A glutamate on a helix of the target, a bacterial RidA family protein, is where two loops of the starting nanobody meet: residues from both CDR2 and CDR3 reach this one acidic side chain.

Target sequence: MSIERLETKQRMSRIVKHNGTIYLCGQVAADALTGIQEQTQTMLDKVESLLEQAGSDKEHILSATIYIRDMKDFAAMNEVWDAWVPEGFAPARACVEARMARAELLVEISVIAAEK

Starting nanobody: DVQLVESGGGLVQPGGSLRLSCAASGRTISKDIVGWFRQAPGKEREFVVAIWPQGFTSDAVSLEGRFTISRDNAKNTVYLQINSLRPEDTAVYYCASFPYRPYYTSRNAEYYDYWGQGTLVTVSS

Folding the sequences together gives this model.
Amino acid sequence: MSIERLETKQRMSRIVKHNGTIYLCGQVAADALTGIQEQTQTMLDKVESLLEQAGSDKEHILSATIYIRDMKDFAAMNEVWDAWVPEGFAPARACVEARMARAELLVEISVIAAEK
Amino acid sequence: DVQLVESGGGLVQPGGSLRLSCAASGRTISKDIVGWFRQAPGKEREFVVAIWPQGFTSDAVSLEGRFTISRDNAKNTVYLQINSLRPEDTAVYYCASFPYRPYYTSRNAEYYDYWGQGTLVTVSS
């Protein structure tokens, strides 16, 4: 019923919950001066941590939109993604090319999940 | 009783290649992130490249792919192939490792639990 906002800052909340649905703010790498695979891994580590904090997990992801700076990195990013996704629980995923807020960012993800 | 021992350093000509080795004892490093760092005289230590247990790698963007890391788990050893050597690559090269942990990034030297004593690479000018 009510909207719950966690870790709210002036520009955004890191987690928004409403009616059993969880919306994460965009997640990026812990260290943007690393290559695409480390950026992807640390980005997904952050997603998993926020899902746990919100009462969810990676088996309950509904939608994942991946923004990638250059499609040349698509295969390398997918190696990390494919190892991370639980068998049988792949979310509805899109991956599109986009320019992100900082030039060194190679990948970003927007996640919507269900509560457990 | 954990040791990382680097070898393979030496004097090389510009444009040449070298292969450094990092042999581990006292601990199996196949489940570790293993990284190479370097330190030139009078400069800060800098990250070069790392390899994950899953086999993927991360390198310093400024080195433009001239540094390639590989792993031989049967020998408990990690290698650094350095190609197209330049005088500015002259440094002591250190091998380091830590067990994979979520959120821990390969470039942060503070996360590495085990360090070798280093091997000197000198590129003549």
């Amino acid at each position: 019923m009510s909207i719950e906002r966690l870790e709210t800052k002036q520009r955004m909340s890191r987690i928004v919950k409403h009616n059993g649905t969880i919306y994460l703010c965009g997640q990026v790498a812990a260290d943007a001066l690393t290559g695409i695979q480390e950026q992807t891994q640390t980005m997904l580590d952050k997603v998993e941590s926020l899902l746990e904090q919100a009462g969810s997990d990676k088996e309950h992801i509904l939608s994942a939109t991946i923004y990638i700076r250059d499609m040349k990195d698509f295969a390398a990013m997918n190696e990390v993604w494919d190892a991370w996704v639980p068998e049988g629980f792949a979310p509805a995923r899109a991956c599109v090319e986009a320019r992100m807020a900082r030039a060194e960012l190679l990948v970003e993800i927007s996640v919507i999940a269900a509560e457990k | 009783d954990v040791q990382l021992v680097e070898s393979g350093g030496g004097l090389v000509q510009p444009g040449g290649s070298l292969r450094l080795s990092c042999a581990a004892s006292g601990r199996t490093i196949s489940k570790d992130i293993v990284g190479w760092f370097r330190q030139a005289p009078g400069k800060e230590r800098e990250f070069v490249v790392a390899i994950w247990p899953q086999g993927f790698t991360s390198d310093a963007v400024s080195l433009e792919g001239r540094f390639t890391i590989s792993r031989d788990n049967a020998k408990n050893t990690v290698y650094l192939q350095i190609n197209s050597l330049r005088p500015e690559d002259t440094a002591v090269y250190y091998c380091a490792s830590f067990p994979y942990r979520p959120y821990y990034t390969s470039r942060n030297a503070e996360y590495y639990d085990y360090w070798g004593q280093g091997t000197l690479v000198t590129v003549s000018s």

Residues are numbered sequentially along each chain, not by an antibody scheme, which makes that glutamate Glu38. The target's site also includes the helical residues Gln37, Gln41, Thr42, Asp45, Lys46, Ser49 and Val80, and a loop bearing Ala30, Asp31, Leu33 and Thr34. The nanobody starts by engaging it through Trp52, Phe56 and Ser58 of CDR2 and Tyr103, Thr105, Ser106 and Arg107 of CDR3.

All mutations are in the nanobody, and each mutant is built from and compared with the baseline, the best design so far. Every structure, gain and loss described here is a computational estimate rather than a measurement.

## Mutant 1: Y103E

Y103E, in CDR3, is predicted to boost binding. Tyr103 lies against the target's Asp45, Lys46 and Ser49, hydrogen bonding to Ser49 and, through its backbone, to Asp45. Glutamate gives up Ser49 but keeps the rest, and its charge may suit the nearby Lys46, although no salt bridge appears. In CDR2, Gln54 gains a hydrogen bond to the target's Gln41 and Phe56 settles against Glu38, so the benefit may be partly indirect. This mutant becomes the baseline.

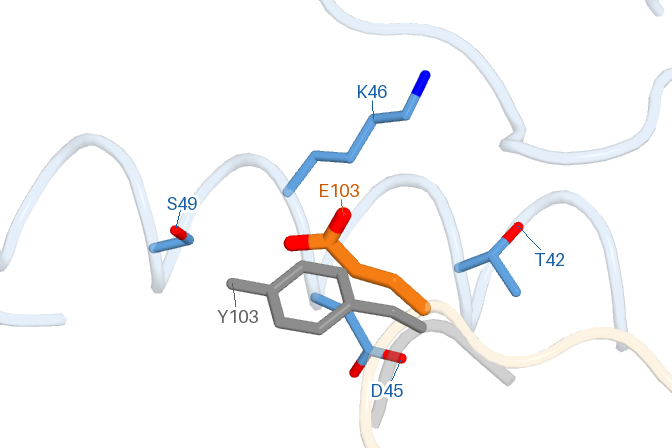
Y103E, with the old side chain in gray, the new one in orange, and target residues Thr42, Asp45, Lys46 and Ser49 in blue. Only one of the repeated predictions is pictured each time, with dashes for its possible hydrogen bonds; the text follows the consensus of the predictions, so the two can differ.

## Mutant 2: F56W/R107G

F56W/R107G is expected to reduce affinity sharply. In the baseline, Phe56 of CDR2 rests on the target's Gln37, Glu38, Gln41 and Val80, while Arg107 of CDR3 holds the target's loop and forms a salt bridge with Asp31. With a larger ring at one position and no side chain at the other, the nanobody can no longer be placed reliably. Either change could be responsible.

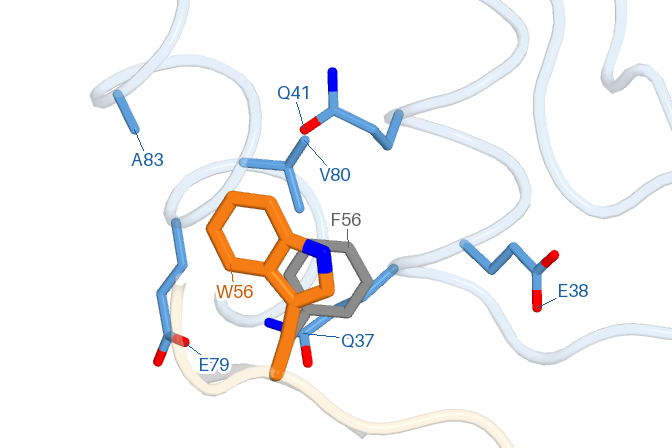
F56W among target residues Gln37, Glu38, Gln41, Glu79, Val80 and Ala83.

## Mutant 3: Y100L/P102A

The CDR3 mutant Y100L/P102A is a far poorer predicted binder. Tyr100 hydrogen bonds to the target's Gln41 and Asp45, and Pro102 sits against Asp45. Leucine has no polar group to make those bonds, and alanine lacks the ring that restrains the backbone. Both are plausible costs, but there is no trustworthy model of the complex in which to check them.

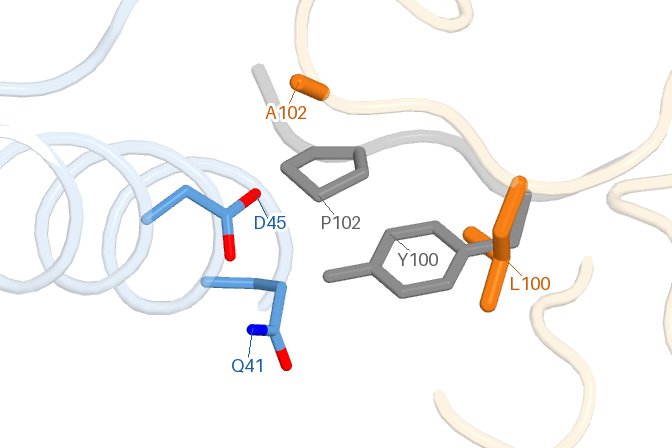
Y100L/P102A superimposed on the baseline's pose, beside target residues Gln41 and Asp45.

## Mutant 4: T105N/S106K

T105N/S106K, further along CDR3, is predicted to be strongly deleterious. Thr105 leans on the target's Ala30 and Asp31, and Ser106 hydrogen bonds to Glu38 through both backbone and side chain. Lysine might seem a natural partner for glutamate, yet no convincing binding mode emerges. It may be too long for the serine's place, though this pair cannot separate its effect from the asparagine's.

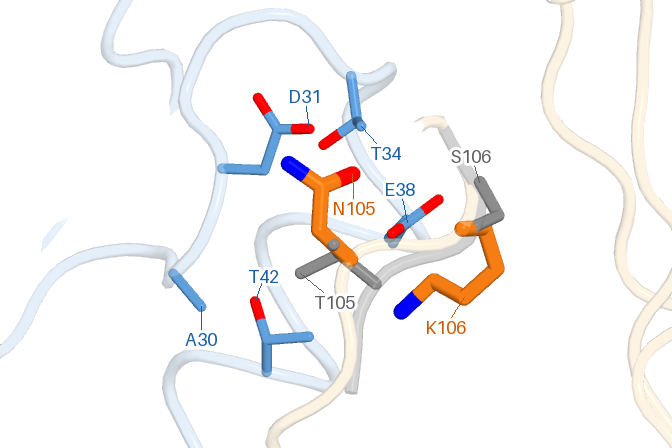
T105N/S106K laid onto the baseline's pose, with target residues Ala30, Asp31, Thr34, Glu38 and Thr42.

## Mutant 5: E103Q/T105S

Together, the CDR3 mutations E103Q/T105S are predicted to diminish binding. Gln103 makes the same contacts as glutamate with the target's Asp45 and Lys46. Ser105 gains a hydrogen bond to the target's Asp31 but leaves Ala30, presumably for want of threonine's methyl group, and the nanobody's Phe56 draws away from Glu38. An added hydrogen bond does not guarantee a net gain.

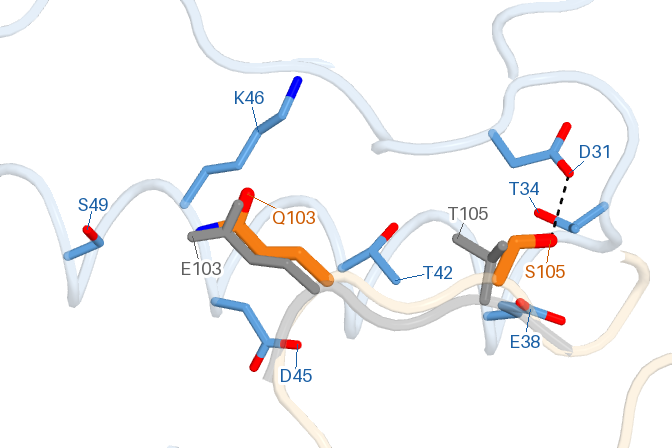
E103Q/T105S with target residues including Asp31, Glu38, Asp45 and Lys46.

## Mutant 6: E103I/Y104S

E103I/Y104S is expected to enhance affinity. In CDR3, Ile103 retains the backbone hydrogen bond to the target's Asp45 and the packing against Asp45 and Lys46, while residue 104 only grazes the target's Thr42 before and after. These unchanged contacts do not explain the gain. Isoleucine may suit the hydrocarbon part of Lys46 while removing a negative charge from beside Asp45. Both mutations enter the baseline.

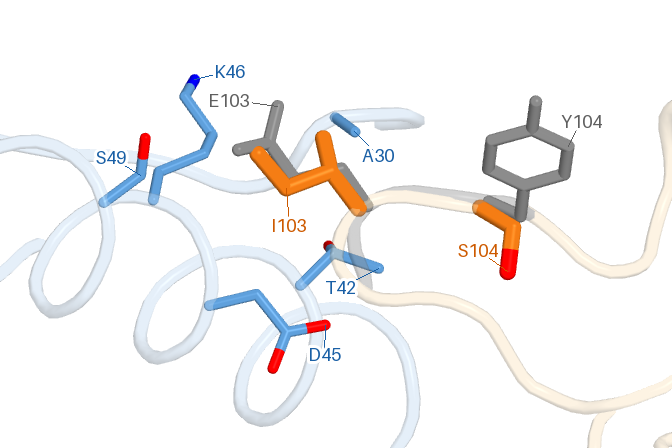
E103I/Y104S near target residues Ala30, Thr42, Asp45, Lys46 and Ser49.

## Mutant 7: I103E

I103E, which restores the glutamate while keeping Ser104, gives a poorer predicted binder. Glu103 now only brushes the target's Asp45 and Ser49, without the backbone hydrogen bond or the Lys46 contact. The nanobody's Pro102 also loses its packing against Asp45, and a new hydrogen bond from Trp52 to the target's Glu38 does not compensate. This single change shows that the predictions prefer isoleucine to glutamate here, at least alongside Ser104.

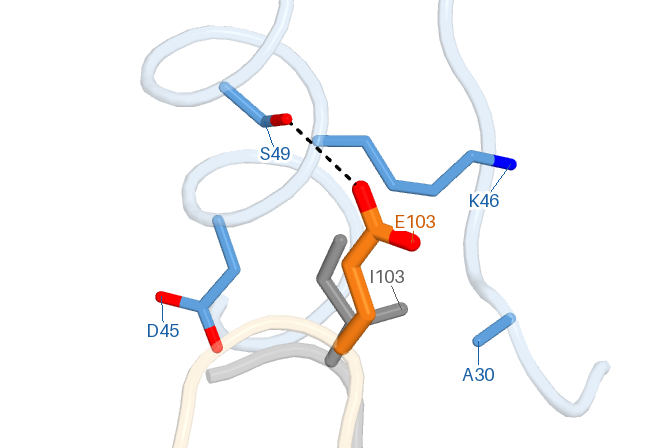
I103E beside target residues Ala30, Asp45, Lys46 and Ser49.

## Mutant 8: W52Y/T105S

W52Y/T105S is predicted to diminish binding greatly. Trp52 of CDR2 spans the target's Glu38 and Gln41, whereas the smaller tyrosine stays on Glu38, adding a hydrogen bond there, and loses Gln41. In CDR3, Ser105 again trades the target's Ala30 for a hydrogen bond to Asp31. Both mutations exchange packing for polar bonds, which may repay little because such groups already bond well to water.

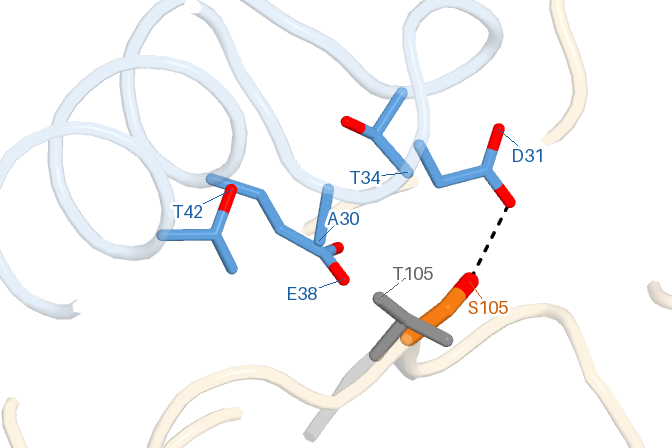
The T105S mutation with target residues Ala30, Asp31, Thr34, Glu38 and Thr42.

## Mutant 9: Y100L/P102G

In CDR3, Y100L/P102G is predicted to be deleterious. Leu100 loses the tyrosine's hydrogen bond to the target's Asp45 and finds no lasting contact, and Gly102 scarcely reaches the aspartate on which proline rested. The neighboring Ile103 loses its backbone bond to Asp45 too, suggesting that this stretch of loop loosens, even though Trp52 in CDR2 gains a bond to the target's Glu38.

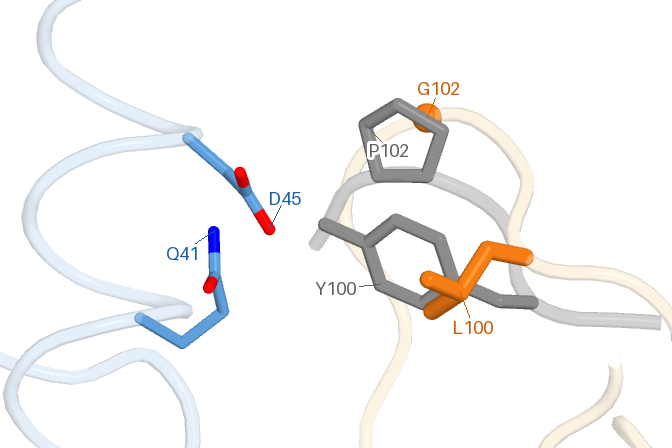
Y100L/P102G facing target residues Gln41 and Asp45.

## Mutant 10: F56H/I103D

F56H/I103D is a much poorer predicted binder, and its position on the target is uncertain. In CDR2, histidine offers a smaller, more polar ring where Phe56 covers the target's Gln37, Glu38, Gln41 and Val80. In CDR3, aspartate brings a negative charge to the spot where Ile103 touches the target's Asp45. Weaker packing and charge repulsion are both possible causes.

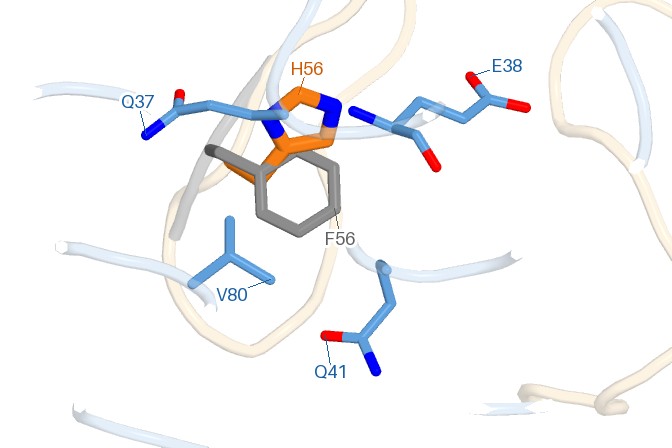
The F56H mutation overlaid on the baseline's pose, with target residues Gln37, Glu38, Gln41 and Val80.

## Mutant 11: S106K

On its own, the CDR3 mutation S106K is expected to reduce affinity severely. It removes the hydroxyl with which Ser106 bonds to the target's Glu38, and no dependable complex is found. The lysine is therefore enough to produce the kind of loss seen in mutant 4. Opposite charges probably help only when the side chain has room to fit.

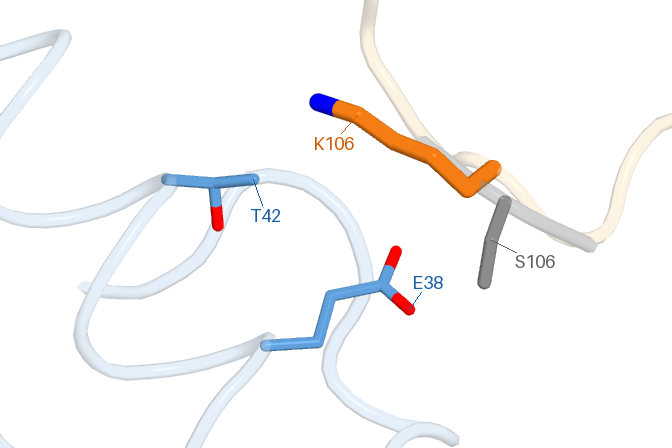
S106K placed on the baseline's pose, next to target residues Glu38 and Thr42.

## Mutant 12: S58G/I103L

S58G/I103L is predicted to diminish binding. Ser58 of CDR2 hydrogen bonds to the target's Glu38, which glycine hardly contacts, while Leu103 of CDR3 reproduces the isoleucine's contacts. Elsewhere in CDR2, Thr57 gains a backbone bond to the target's Gln37, but Gln54 loses its bond to Gln41 and Phe56 its packing against Glu38. The pattern points toward the glycine, though neither mutation is tested alone.

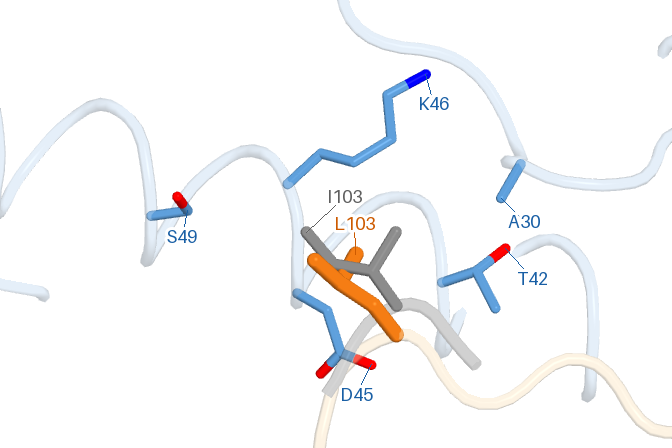
The I103L mutation among target residues Ala30, Thr42, Asp45, Lys46 and Ser49.

## Mutant 13: R107F

R107F, in CDR3, is predicted to be highly deleterious. Phenylalanine still lies against the target's Leu33 and Thr34, as arginine does, but it can form neither the salt bridge with Asp31 nor the hydrogen bond to the Leu33 backbone. Since the packing survives, the arginine's value seems to lie in its charged, hydrogen-bonding tip.

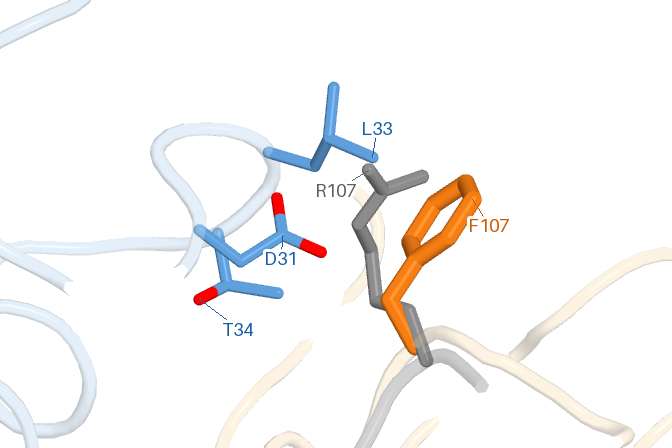
R107F beside target residues Asp31, Leu33 and Thr34.

## Mutant 14: S106R/R107L

Changing two CDR3 neighbors, S106R/R107L yields a far poorer predicted binder with no well-defined bound arrangement. Leu107 cannot pair with the target's Asp31, and Arg106 puts a long side chain where serine bonds closely to the target's Glu38. The loop's net charge is unchanged, which suggests that the placement of a charge matters.

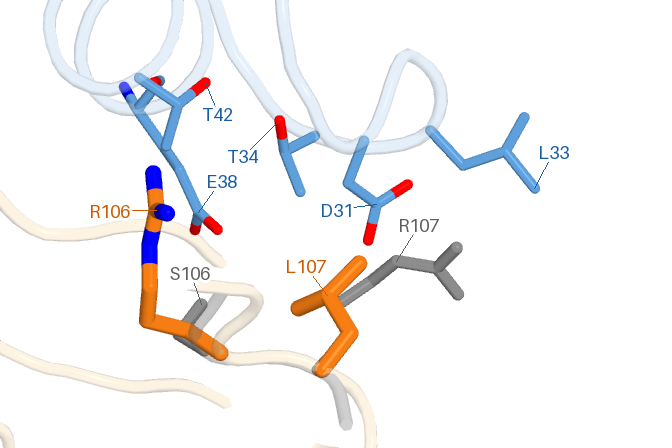
S106R/R107L mapped onto the baseline's pose, with target residues Asp31, Leu33, Thr34, Glu38 and Thr42.

## Mutant 15: S106D

S106D is expected to reduce affinity markedly, and the complex cannot be modelled with confidence. Serine's hydroxyl can donate a hydrogen bond to the target's Glu38. Aspartate, though much shorter than lysine or arginine, offers no such donor and would probably repel the glutamate.

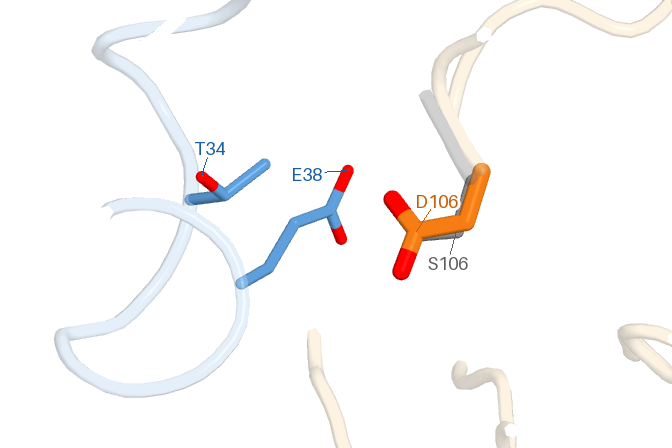
S106D superimposed on the baseline's pose, near target residues Thr34 and Glu38.

## Mutant 16: S106A

S106A is predicted to diminish binding steeply. The nanobody stays in place and Ala106 keeps the backbone hydrogen bond to the target's Glu38, but the side-chain bond is gone, and the adjacent Thr105 slips off the target's Ala30. Because alanine adds neither bulk nor charge, this is the clearest sign that the hydroxyl itself matters.

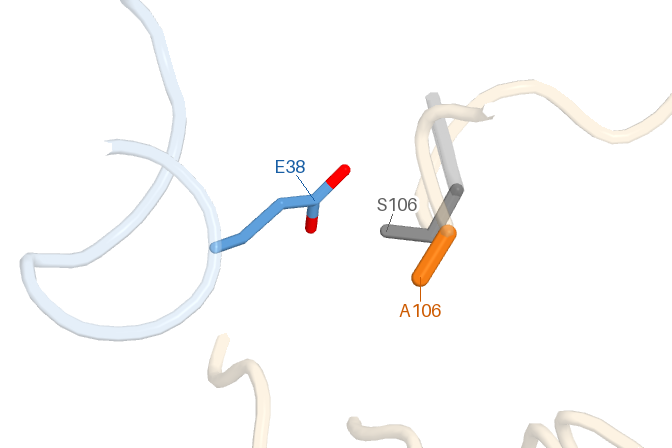
S106A next to target residue Glu38.

## Mutant 17: Y100R/S104L

The CDR3 pair Y100R/S104L is predicted to be beneficial. Arg100 replaces the tyrosine's hydrogen bond to the target's Asp45 with a salt bridge and also lies along Gln41. Leu104, like serine, makes only glancing contact with the target's Thr42. The nanobody's Trp52 gains a hydrogen bond to Glu38, but it does so in mutants 7 and 9 as well. The salt bridge is an attractive explanation, although no mutant isolates it. Both mutations are carried into the baseline.

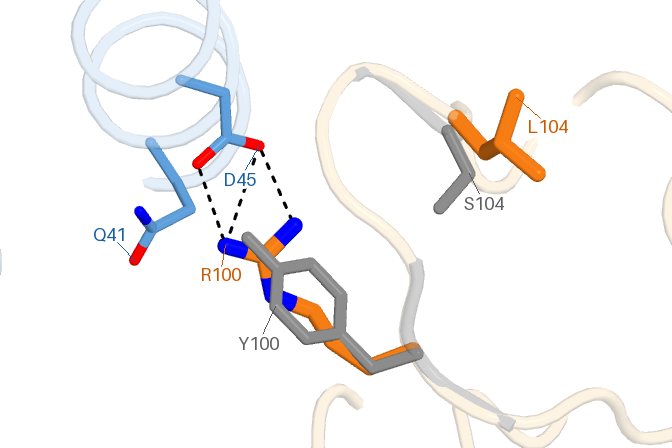
Y100R/S104L with target residues Gln41 and Asp45.

## Mutant 18: F56R/S106R

F56R/S106R is a much poorer predicted binder, for which no reliable placement is found. One arginine replaces the CDR2 ring that covers the target's Val80 and nearby helical residues, and the other replaces the CDR3 serine bonded to the target's Glu38. The result agrees with every other replacement of Ser106, so it says little about position 56 alone.

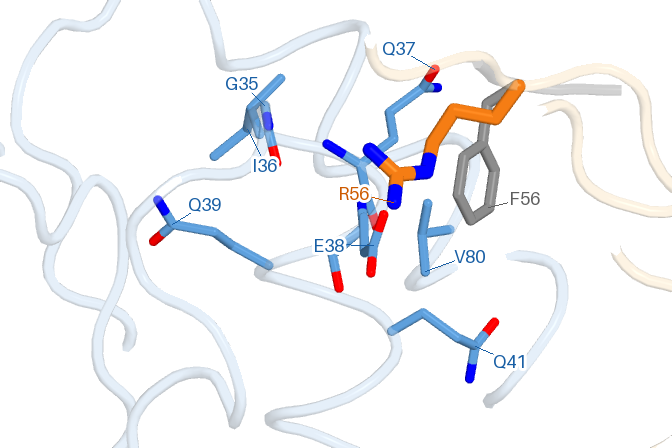
The F56R mutation laid onto the baseline's pose, with target residues including Gln37, Glu38, Gln41 and Val80.

## What the target asks of a binder

The best design is mutant 17, which differs from the start by Y100R/Y103I/Y104L. It is a far better predicted binder than the starting nanobody, and its interface is modelled with confidence.

Final sequence: DVQLVESGGGLVQPGGSLRLSCAASGRTISKDIVGWFRQAPGKEREFVVAIWPQGFTSDAVSLEGRFTISRDNAKNTVYLQINSLRPEDTAVYYCASFPRRPILTSRNAEYYDYWGQGTLVTVSS

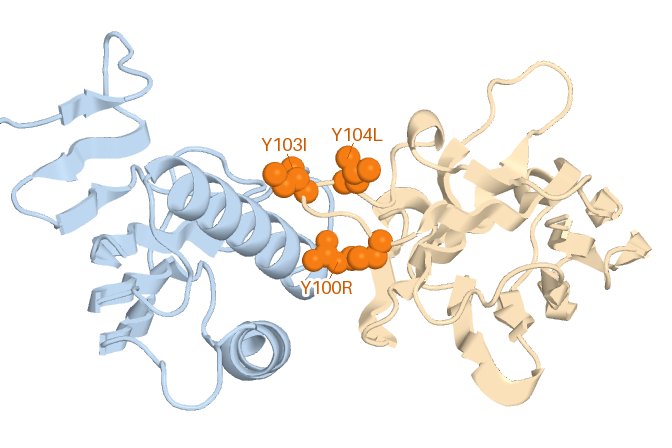
The whole final complex, with the target in pale blue, the nanobody in pale orange and the side chains that differ from the start as orange spheres.

The predictions favor a suitable partner for each of the target's acidic residues Glu38, Asp31 and Asp45. Glu38 takes neutral hydrogen-bond donors, notably the nanobody's small Ser106, supported by Ser58 and Trp52. Asp31 pairs with the nanobody's Arg107, for which a hydrophobic ring is no substitute. Asp45 is met in the best design by Arg100, Pro102 and the backbone of residue 103, where isoleucine is preferred to glutamate.

Around these anchors, the favored design keeps aromatic rings at nanobody positions 52 and 56 against the target's helical surface, Gln54 bonded to the target's Gln41, and Thr105 against its Ala30 and Asp31. Support for these choices is less direct, since they change only in paired mutations or, for Gln54, not at all. Position 104 makes little contact with any side chain tried.

The predictions argue against removing the hydroxyl at position 106 or adding bulk or charge there, and against losing the charge at 107. More tentatively, they disfavor placing glycine at contact positions and trading packing for an extra hydrogen bond. Even on this acidic site, they favor a positive charge only where it appears to have both room and a carboxylate within reach.